Side-chain substitutions in a minibinder against a Nicotiana protein

The target was the reverse transcriptase zinc-binding domain-containing protein from Nicotiana.

Target sequence: MLGYLSGYSIFLAAHRRLLTRLRRWGYLEDTTCSLCNTEEETIDHLFFKCSFSTQVWAAVLDWQGINRQVMVWDHELEWAERHCKGRSSKAEIYRMTLADNIYYIWQERNARIFQAKQRNVATITRLLMQEIHYRGKLKQRLKGRLLELNYYPIVRIDM

Starting minibinder sequence: MTKDEIAQESFDFLDKHAEVFTDDDFDYIDDIADEQGKNNKDAMLQYLIALKEVYERKKKENQ

All structures and effects on binding were predicted by computation rather than measured.

Step 1 put serine in place of Asp15 in the binder's helix 1 and glutamate in place of Ala43 in helix 3. The variant was predicted to be better able to bind the target. Ser15 kept the hydrogen bond to target His15 but gave up contact with target Phe11 and Tyr103. Glu43 lay against target Trp25, as alanine had, and added a hydrogen bond to it, while binder Asn40 let go of that residue. Either substitution could have supplied the gain, and both were carried forward in the new incumbent.

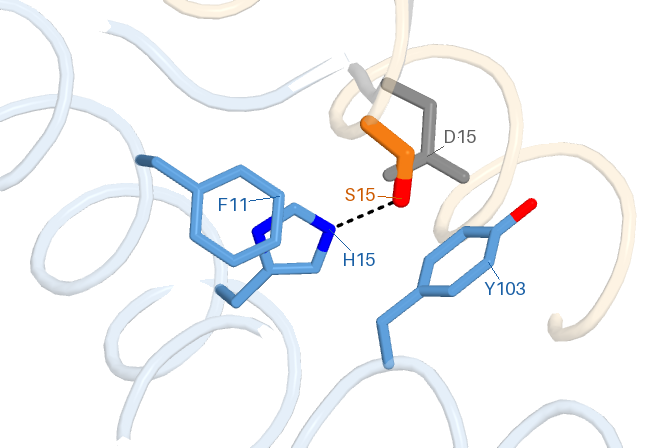
Serine in place of Asp15 near target Phe11, His15 and Tyr103, with the old side chain gray, the new one orange and target residues blue. Only one of the repeated predictions is pictured each time, with dashes for its possible hydrogen bonds; the text follows the consensus of the predictions, so the two can differ.

Step 2 placed serine at Leu14 in helix 1 and glutamate at Asp34 in helix 2. Predicted binding showed a large loss relative to the incumbent. Leucine had rested against target Ala14, His15 and Leu18, whereas serine only grazed the latter two. Glu34, despite keeping the charge, lost the salt bridges to target Arg21 and Arg24. Both nonpolar packing and charge pairing may have contributed to the loss.

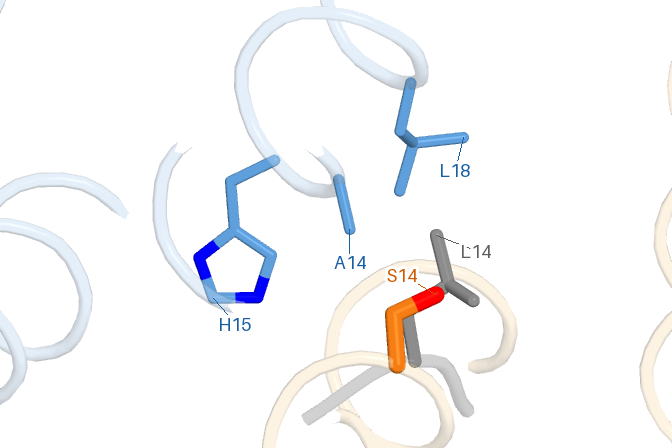
Serine in place of Leu14, with target Ala14, His15 and Leu18.

Step 3 introduced phenylalanine in place of Lys3 in helix 1 and arginine in place of Glu19 in the following loop. The computed outcome for engagement of the target was a loss. Position 3 still met target Tyr27, position 19 still met target Gly7, and binder Asn40 regained contact with target Trp25. These contacts did not explain the decline.

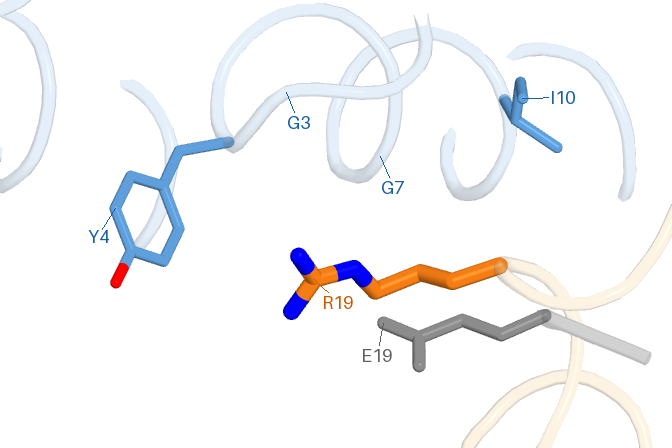
Arginine in place of Glu19, with target Gly3, Tyr4, Gly7 and Ile10.

Step 4 put methionine in place of Phe11 in helix 1 and alanine in place of loop residue Phe21. This variant was modelled as a far weaker binder than the incumbent, and it could not be placed reliably on the target. Binder Phe11 had nestled among target His15, Leu18, Leu19, Ile102 and Trp106, while Phe21 had only brushed target Ile10. Flexible methionine may have filled that largely nonpolar pocket poorly, although removing Phe21 could also have unsettled the binder's fold.

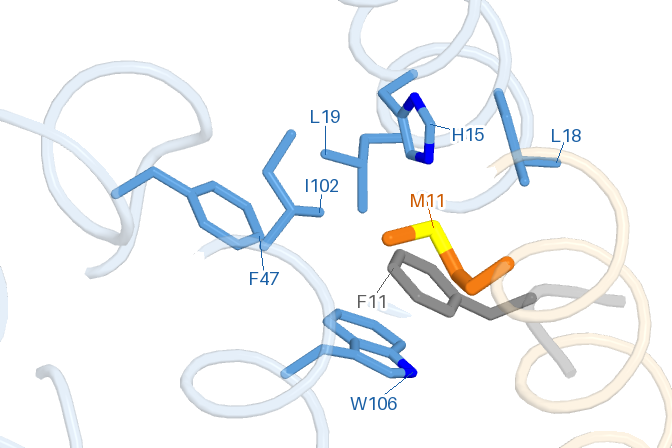
Methionine in place of binder Phe11, with target His15, Leu18, Leu19, Phe47, Ile102 and Trp106.

Step 5 combined aspartate in place of Glu19 in the loop with tyrosine in place of Glu43 in helix 3. The pair was predicted to boost affinity. The shorter Asp19 left target Gly7 and lightly touched target Ser6 and Ile10. Tyr43 stayed against target Trp25 without the hydrogen bond, and binder Asp34 lost its salt bridge to target Arg24. Aromatic packing against the tryptophan may have outweighed those losses, but neither substitution was tested alone. The variant became the incumbent.

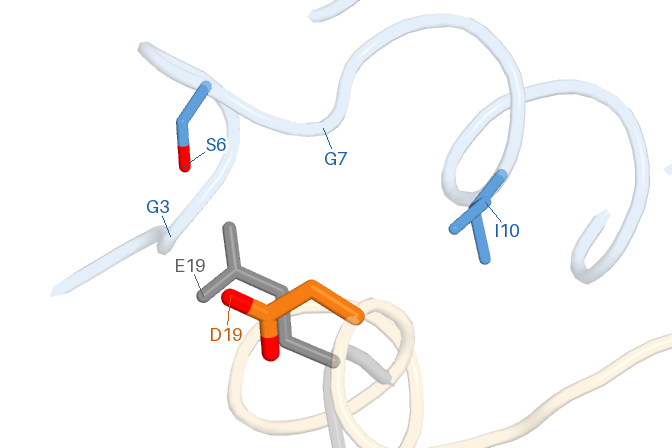
Aspartate in place of Glu19, with target Gly3, Ser6, Gly7 and Ile10.

Step 6 put glycine in place of Ala7 in helix 1 and phenylalanine in place of Ala33 in helix 2. The resulting interface was expected to be much less stable. Ala7 had sat against target Tyr27, which glycine scarcely reached, and Tyr27 also lost its contact with binder Lys3 and its hydrogen bond to binder Asp4. Phe33 remained on target Trp25, which gained backbone hydrogen bonds with binder Asn39 and Asn40. Glycine, a poor helix former, may have loosened the start of helix 1.

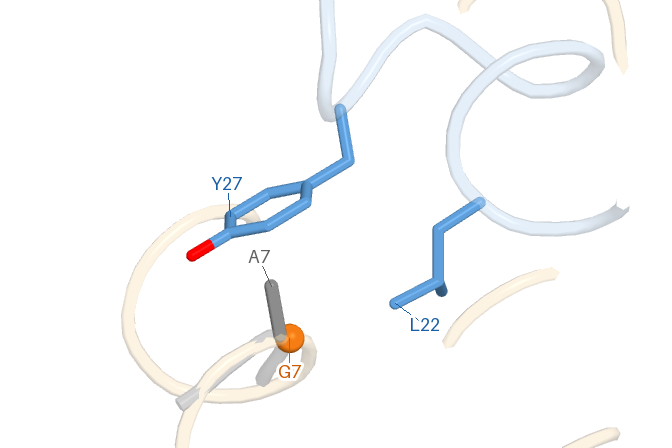
Glycine in place of Ala7, with target Leu22 and Tyr27.

Step 7 introduced arginine in place of Asp4 in helix 1 and phenylalanine in place of Met44 in helix 3. These were predicted to leave the binder less able to bind. Arg4 kept contact with target Phe114 but lost the hydrogen bond and packing with target Tyr27. Phe44 met target Leu22, Trp25 and Tyr27 just as methionine had, so the clearer contact change was at position 4, though the cause was not isolated.

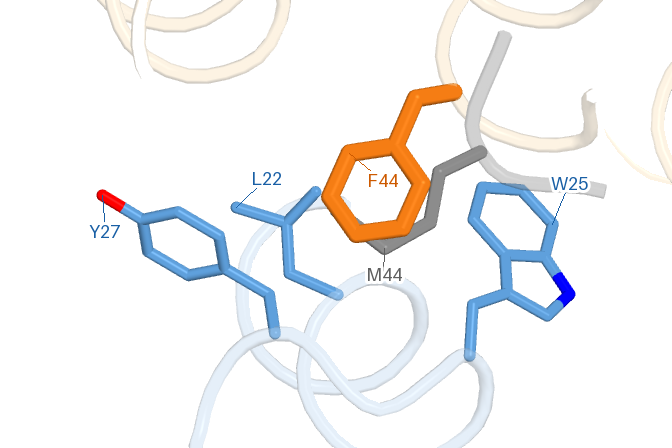
Phenylalanine in place of Met44, with target Leu22, Trp25 and Tyr27.

Step 8 put serine in place of Asp30 and tyrosine in place of Asp34, both in helix 2. Computed binding fell far below that of the incumbent, and no dependable bound arrangement emerged. Asp30 had formed salt bridges with target Arg17 and Arg21, and Asp34 with Arg21. Removing both carboxylates probably left this positively charged patch poorly matched.

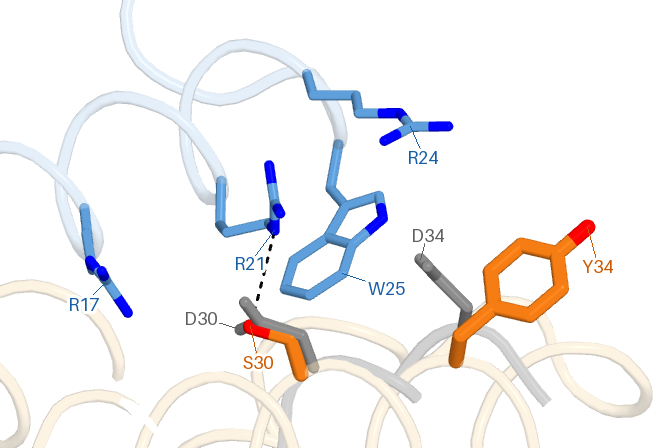
Serine in place of Asp30 and tyrosine in place of Asp34, with target Arg17, Arg21, Arg24 and Trp25.

Step 9 tested methionine in place of Leu14 and lysine in place of Ser15, neighbours in helix 1. The predicted outcome for engagement was a large loss, with the binder's position left uncertain. Leu14 had covered target Ala14, His15 and Leu18, and Ser15 had hydrogen-bonded to His15. Longer side chains, one of them positively charged, may have been hard to accommodate around that histidine.

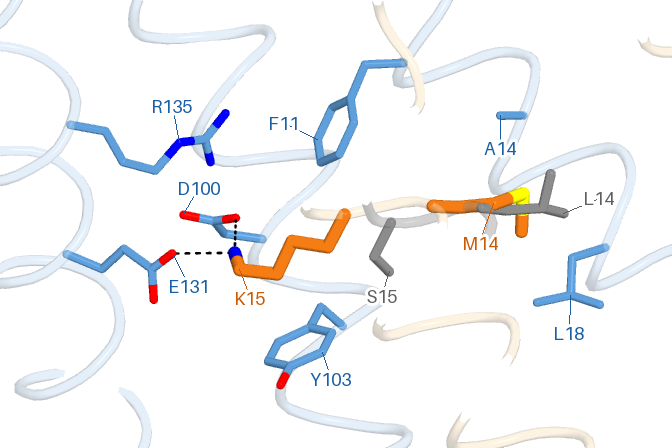
Methionine in place of Leu14 and lysine in place of Ser15, with target residues including Phe11, Ala14, Leu18 and Tyr103.

Step 10 put valine in place of Leu14 in helix 1 and serine in place of Asp27 in helix 2. The variant was modelled as a weaker binder than the incumbent. Valine retained target Ala14 and His15 but fell short of Leu18, and Ser27 reduced a salt bridge with target Arg17 to a hydrogen bond. Binder Phe11 also lost its backbone hydrogen bond to target His15. Shorter reach and lost charge were both plausible causes.

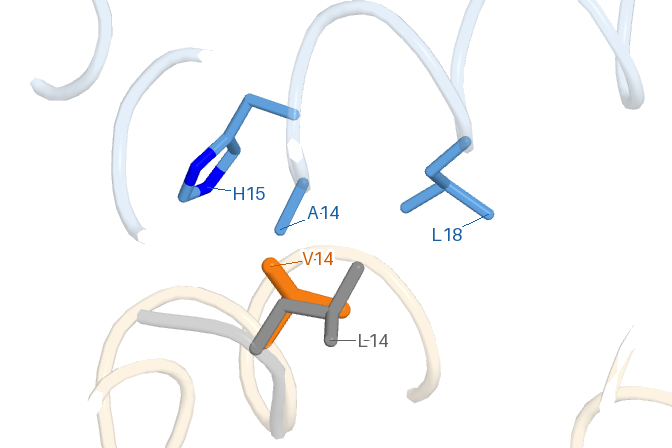
Valine in place of Leu14, with target Ala14, His15 and Leu18.

Step 11 introduced tyrosine in place of Asp4 and tryptophan in place of Gln8, both in helix 1. The pair was predicted to compromise affinity severely. Tyr4 touched target Tyr27 without hydrogen-bonding to it and no longer reached target Phe114. Trp8 exchanged hydrogen bonds to target Trp106 and Asn110 for packing against target Tyr103, Trp106 and Gln107. The added aromatic surface apparently did not make up for the lost polar interactions.

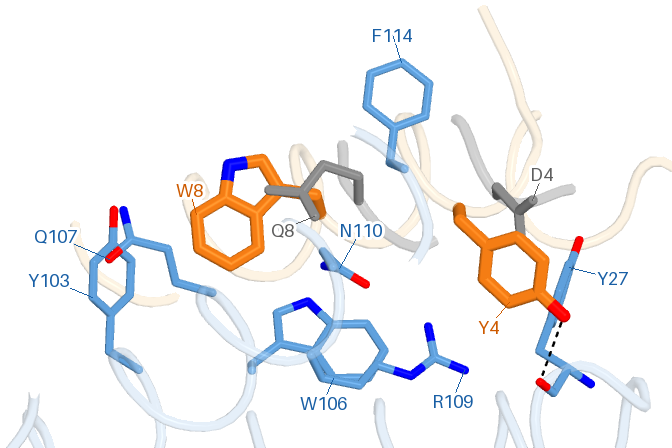
Tyrosine in place of Asp4 and tryptophan in place of Gln8, with target residues including Tyr27, Trp106, Asn110 and Phe114.

Step 12 put tyrosine in place of Lys3 in helix 1 and glutamate in place of Asp19 in the loop. The interface was expected to be far less stable. Tyr3 still lay against target Tyr27, Glu19 returned to target Gly7, and binder Asn40 gained contacts with target Trp25. Nothing in these contacts accounted for so large a decline.

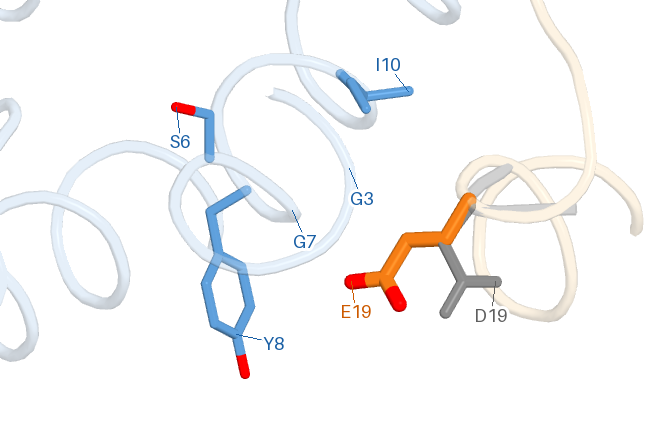
Glutamate in place of Asp19, with target Gly3, Ser6, Gly7, Tyr8 and Ile10.

Step 13 combined lysine in place of Gln8 in helix 1 with glutamate in place of Asp30 in helix 2. These were predicted to leave the binder better able to bind. Lys8 traded glutamine's hydrogen bonds for packing against target Asn110 and Phe114, while Glu30 preserved the salt bridges to target Arg17 and Arg21. Binder Asp4 gained a salt bridge to target Arg109, and binder Glu5 and Ala7 reached target Phe114 and Trp106, respectively. Closer seating of helix 1 may have explained the gain, and both substitutions passed into the incumbent.

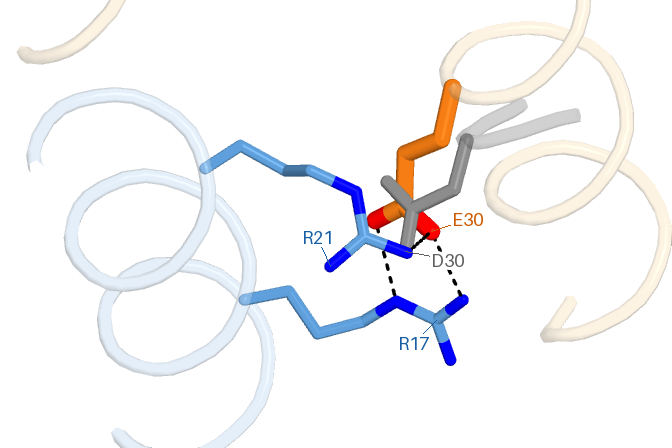
Glutamate in place of Asp30, with target Arg17 and Arg21.

Step 14 put tryptophan in place of Glu5 and isoleucine in place of Phe11, both in the binder's helix 1. Predicted binding dropped steeply relative to the incumbent. Trp5 left target Phe114 and found no lasting partner. Ile11 touched target Tyr103 and Trp106 but lost His15, Leu18 and Ile102. The binder shifted, breaking the hydrogen bond from its Asp4 to target Tyr27. As in step 4, the result was consistent with a pocket that preferred an aromatic ring.

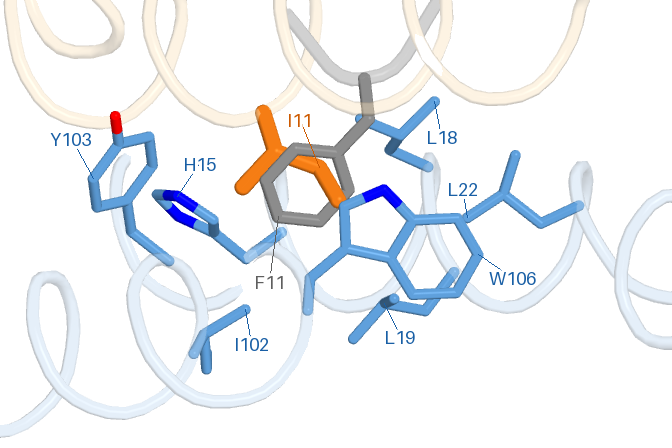
Isoleucine in place of binder Phe11, with target residues including His15, Leu18, Ile102, Tyr103 and Trp106.

Step 15 introduced methionine in place of Phe26 and phenylalanine in place of Glu30, both in helix 2. The computed outcome for engagement was a large loss. Met26 kept target Ala14 but lost Arg17. Phe30 spread over target Arg17, Leu18, Arg21 and Trp25 but could form no salt bridges. The binder moved, and its Asp4 lost the polar links to target Tyr27 and Arg109. Broader packing seemed a poor exchange for negative charge beside the arginines.

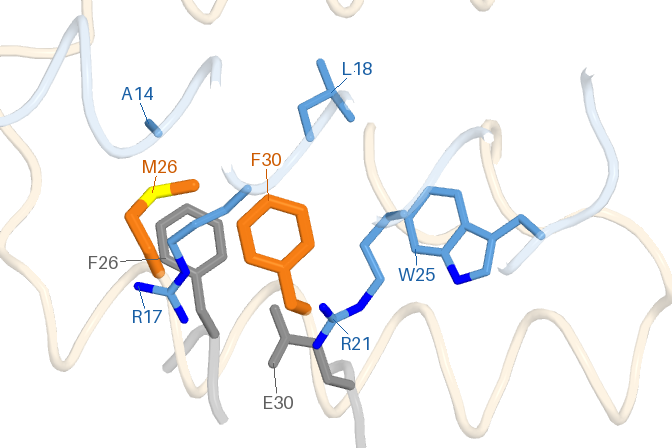
Methionine in place of Phe26 and phenylalanine in place of Glu30, with target Ala14, Arg17, Leu18, Arg21 and Trp25.

Step 16 put methionine in place of Glu5 in helix 1 and isoleucine in place of Tyr43 in helix 3. This variant was modelled as a much weaker binder than the incumbent. Met5 did not maintain contact with target Phe114, while Ile43 remained against target Trp25. Binder Lys8 left target Asn110, and binder Asp12 lost a hydrogen bond to target Gln107. A looser helix 1, the missing ring at position 43, or both may have been responsible.

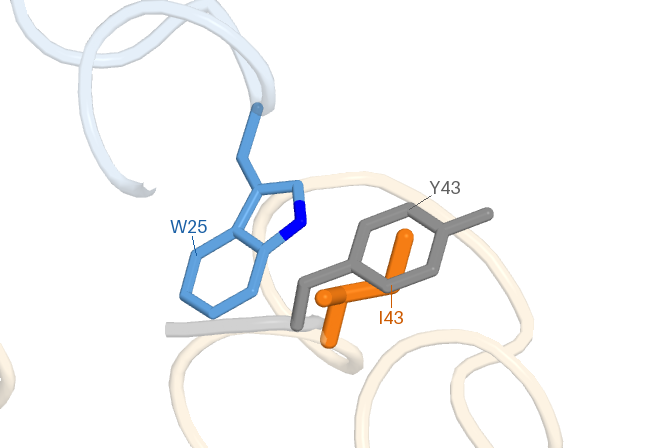
Isoleucine in place of Tyr43, with target Trp25.

Step 17 tested histidine in place of Lys8 in helix 1 and tyrosine in place of Met44 in helix 3. The pair was predicted to reduce affinity sharply. His8 hydrogen-bonded to target Asn110 but lost Phe114. Tyr44 added hydrogen bonds to the backbone of target Trp25 and Tyr27, while binder Asp34 lost the salt bridge it made with target Arg24 in the incumbent. The new hydrogen bonds apparently did not offset the lost packing and charge pairing.

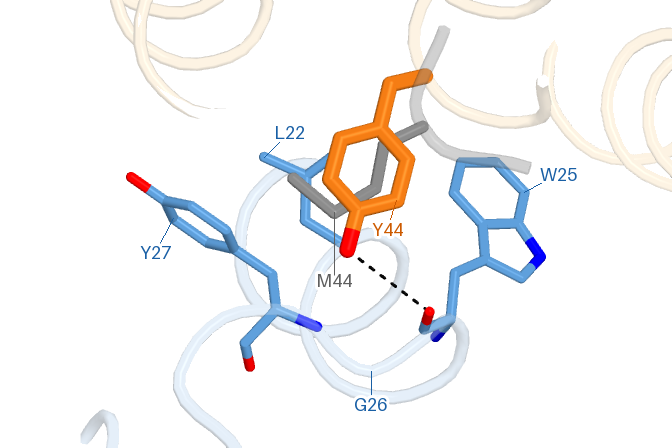
Tyrosine in place of Met44, with target Leu22, Trp25, Gly26 and Tyr27.

Step 18 put tyrosine in place of Asp12 in helix 1 and tryptophan in place of Asp19 in the loop. The interface was expected to be much less stable. Tyr12 left target Gln107 for Met96, Ala99, Asp100 and Arg135, and Trp19 left target Ile10 for Arg95. The binder was displaced, and its Asp4 lost the bonds to target Tyr27 and Arg109. The bulky rings may have favored a different placement at the expense of established contacts.

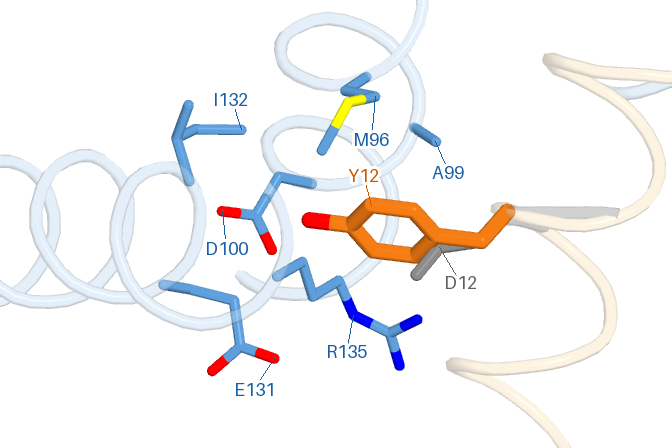
Tyrosine in place of Asp12, with the old binder laid onto the new pose and target residues including Met96, Ala99, Asp100 and Arg135.

Step 19 introduced glutamine in place of Asp4 and glycine in place of Ala7, both in helix 1. The variant was predicted to be less able to bind. Neutral Gln4 lay against target Ile113 and Phe114 but lost the salt bridge to Arg109 and the hydrogen bond to Tyr27. Gly7 exchanged packing against target Tyr27 and Trp106 for a backbone hydrogen bond to Tyr27, which was seemingly insufficient compensation.

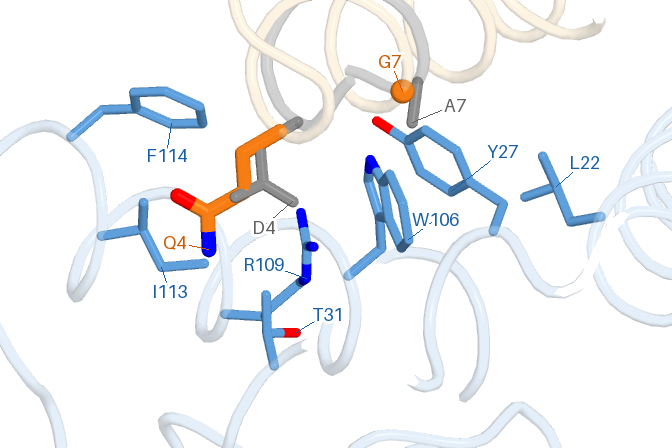
Glutamine in place of Asp4 and glycine in place of Ala7, with target residues including Tyr27, Trp106, Arg109, Ile113 and Phe114.

The incumbent from step 13 was the best design overall, with a confidently modelled interface and far better predicted binding than the start. It carried lysine in place of Gln8, serine in place of Asp15, aspartate in place of Glu19, glutamate in place of Asp30 and tyrosine in place of Ala43.

Final minibinder sequence: MTKDEIAKESFDFLSKHADVFTDDDFDYIEDIADEQGKNNKDYMLQYLIALKEVYERKKKENQ

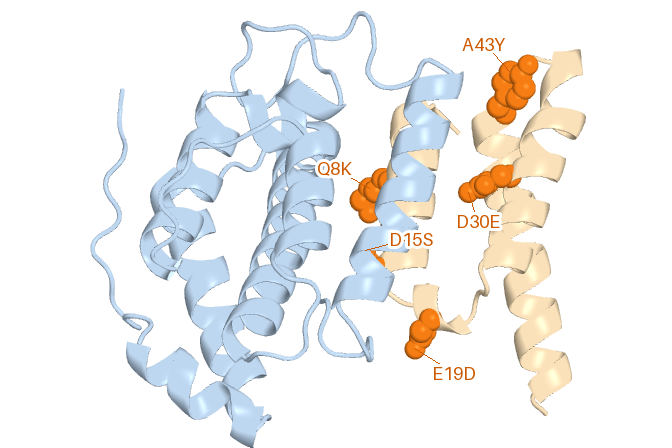
The whole final complex, with the target pale blue, the binder pale orange and side chains that differ from the start shown as orange spheres.

Because substitutions always came in pairs, preferences at single positions remained inferences. In helix 1, the predictions favored phenylalanine at binder position 11, in the pocket lined by target His15, Leu18, Ile102 and Trp106, and leucine at 14, long enough to reach target Leu18. Around this core they favored aspartate at 4 for target Tyr27 and Arg109, alanine at 7, glutamate at 5 and lysine at 8 beside target Phe114, and small polar residues at 12, 15 and loop position 19. In helix 2, they favored acidic side chains at 27, 30 and 34 facing target Arg17, Arg21 and Arg24, with either acid tolerated at 30 and aspartate retained at 34. In helix 3, they favored tyrosine at 43 against target Trp25 and methionine at 44 against target Leu22 and Tyr27.

The predictions disfavored variants that removed negative charge from position 4 or from that face of helix 2, replaced binder Phe11 or Leu14, put glycine at 7, or introduced aromatic rings at 3, 4, 5, 8, 12, 19, 33 or 44, even where those rings made new contacts.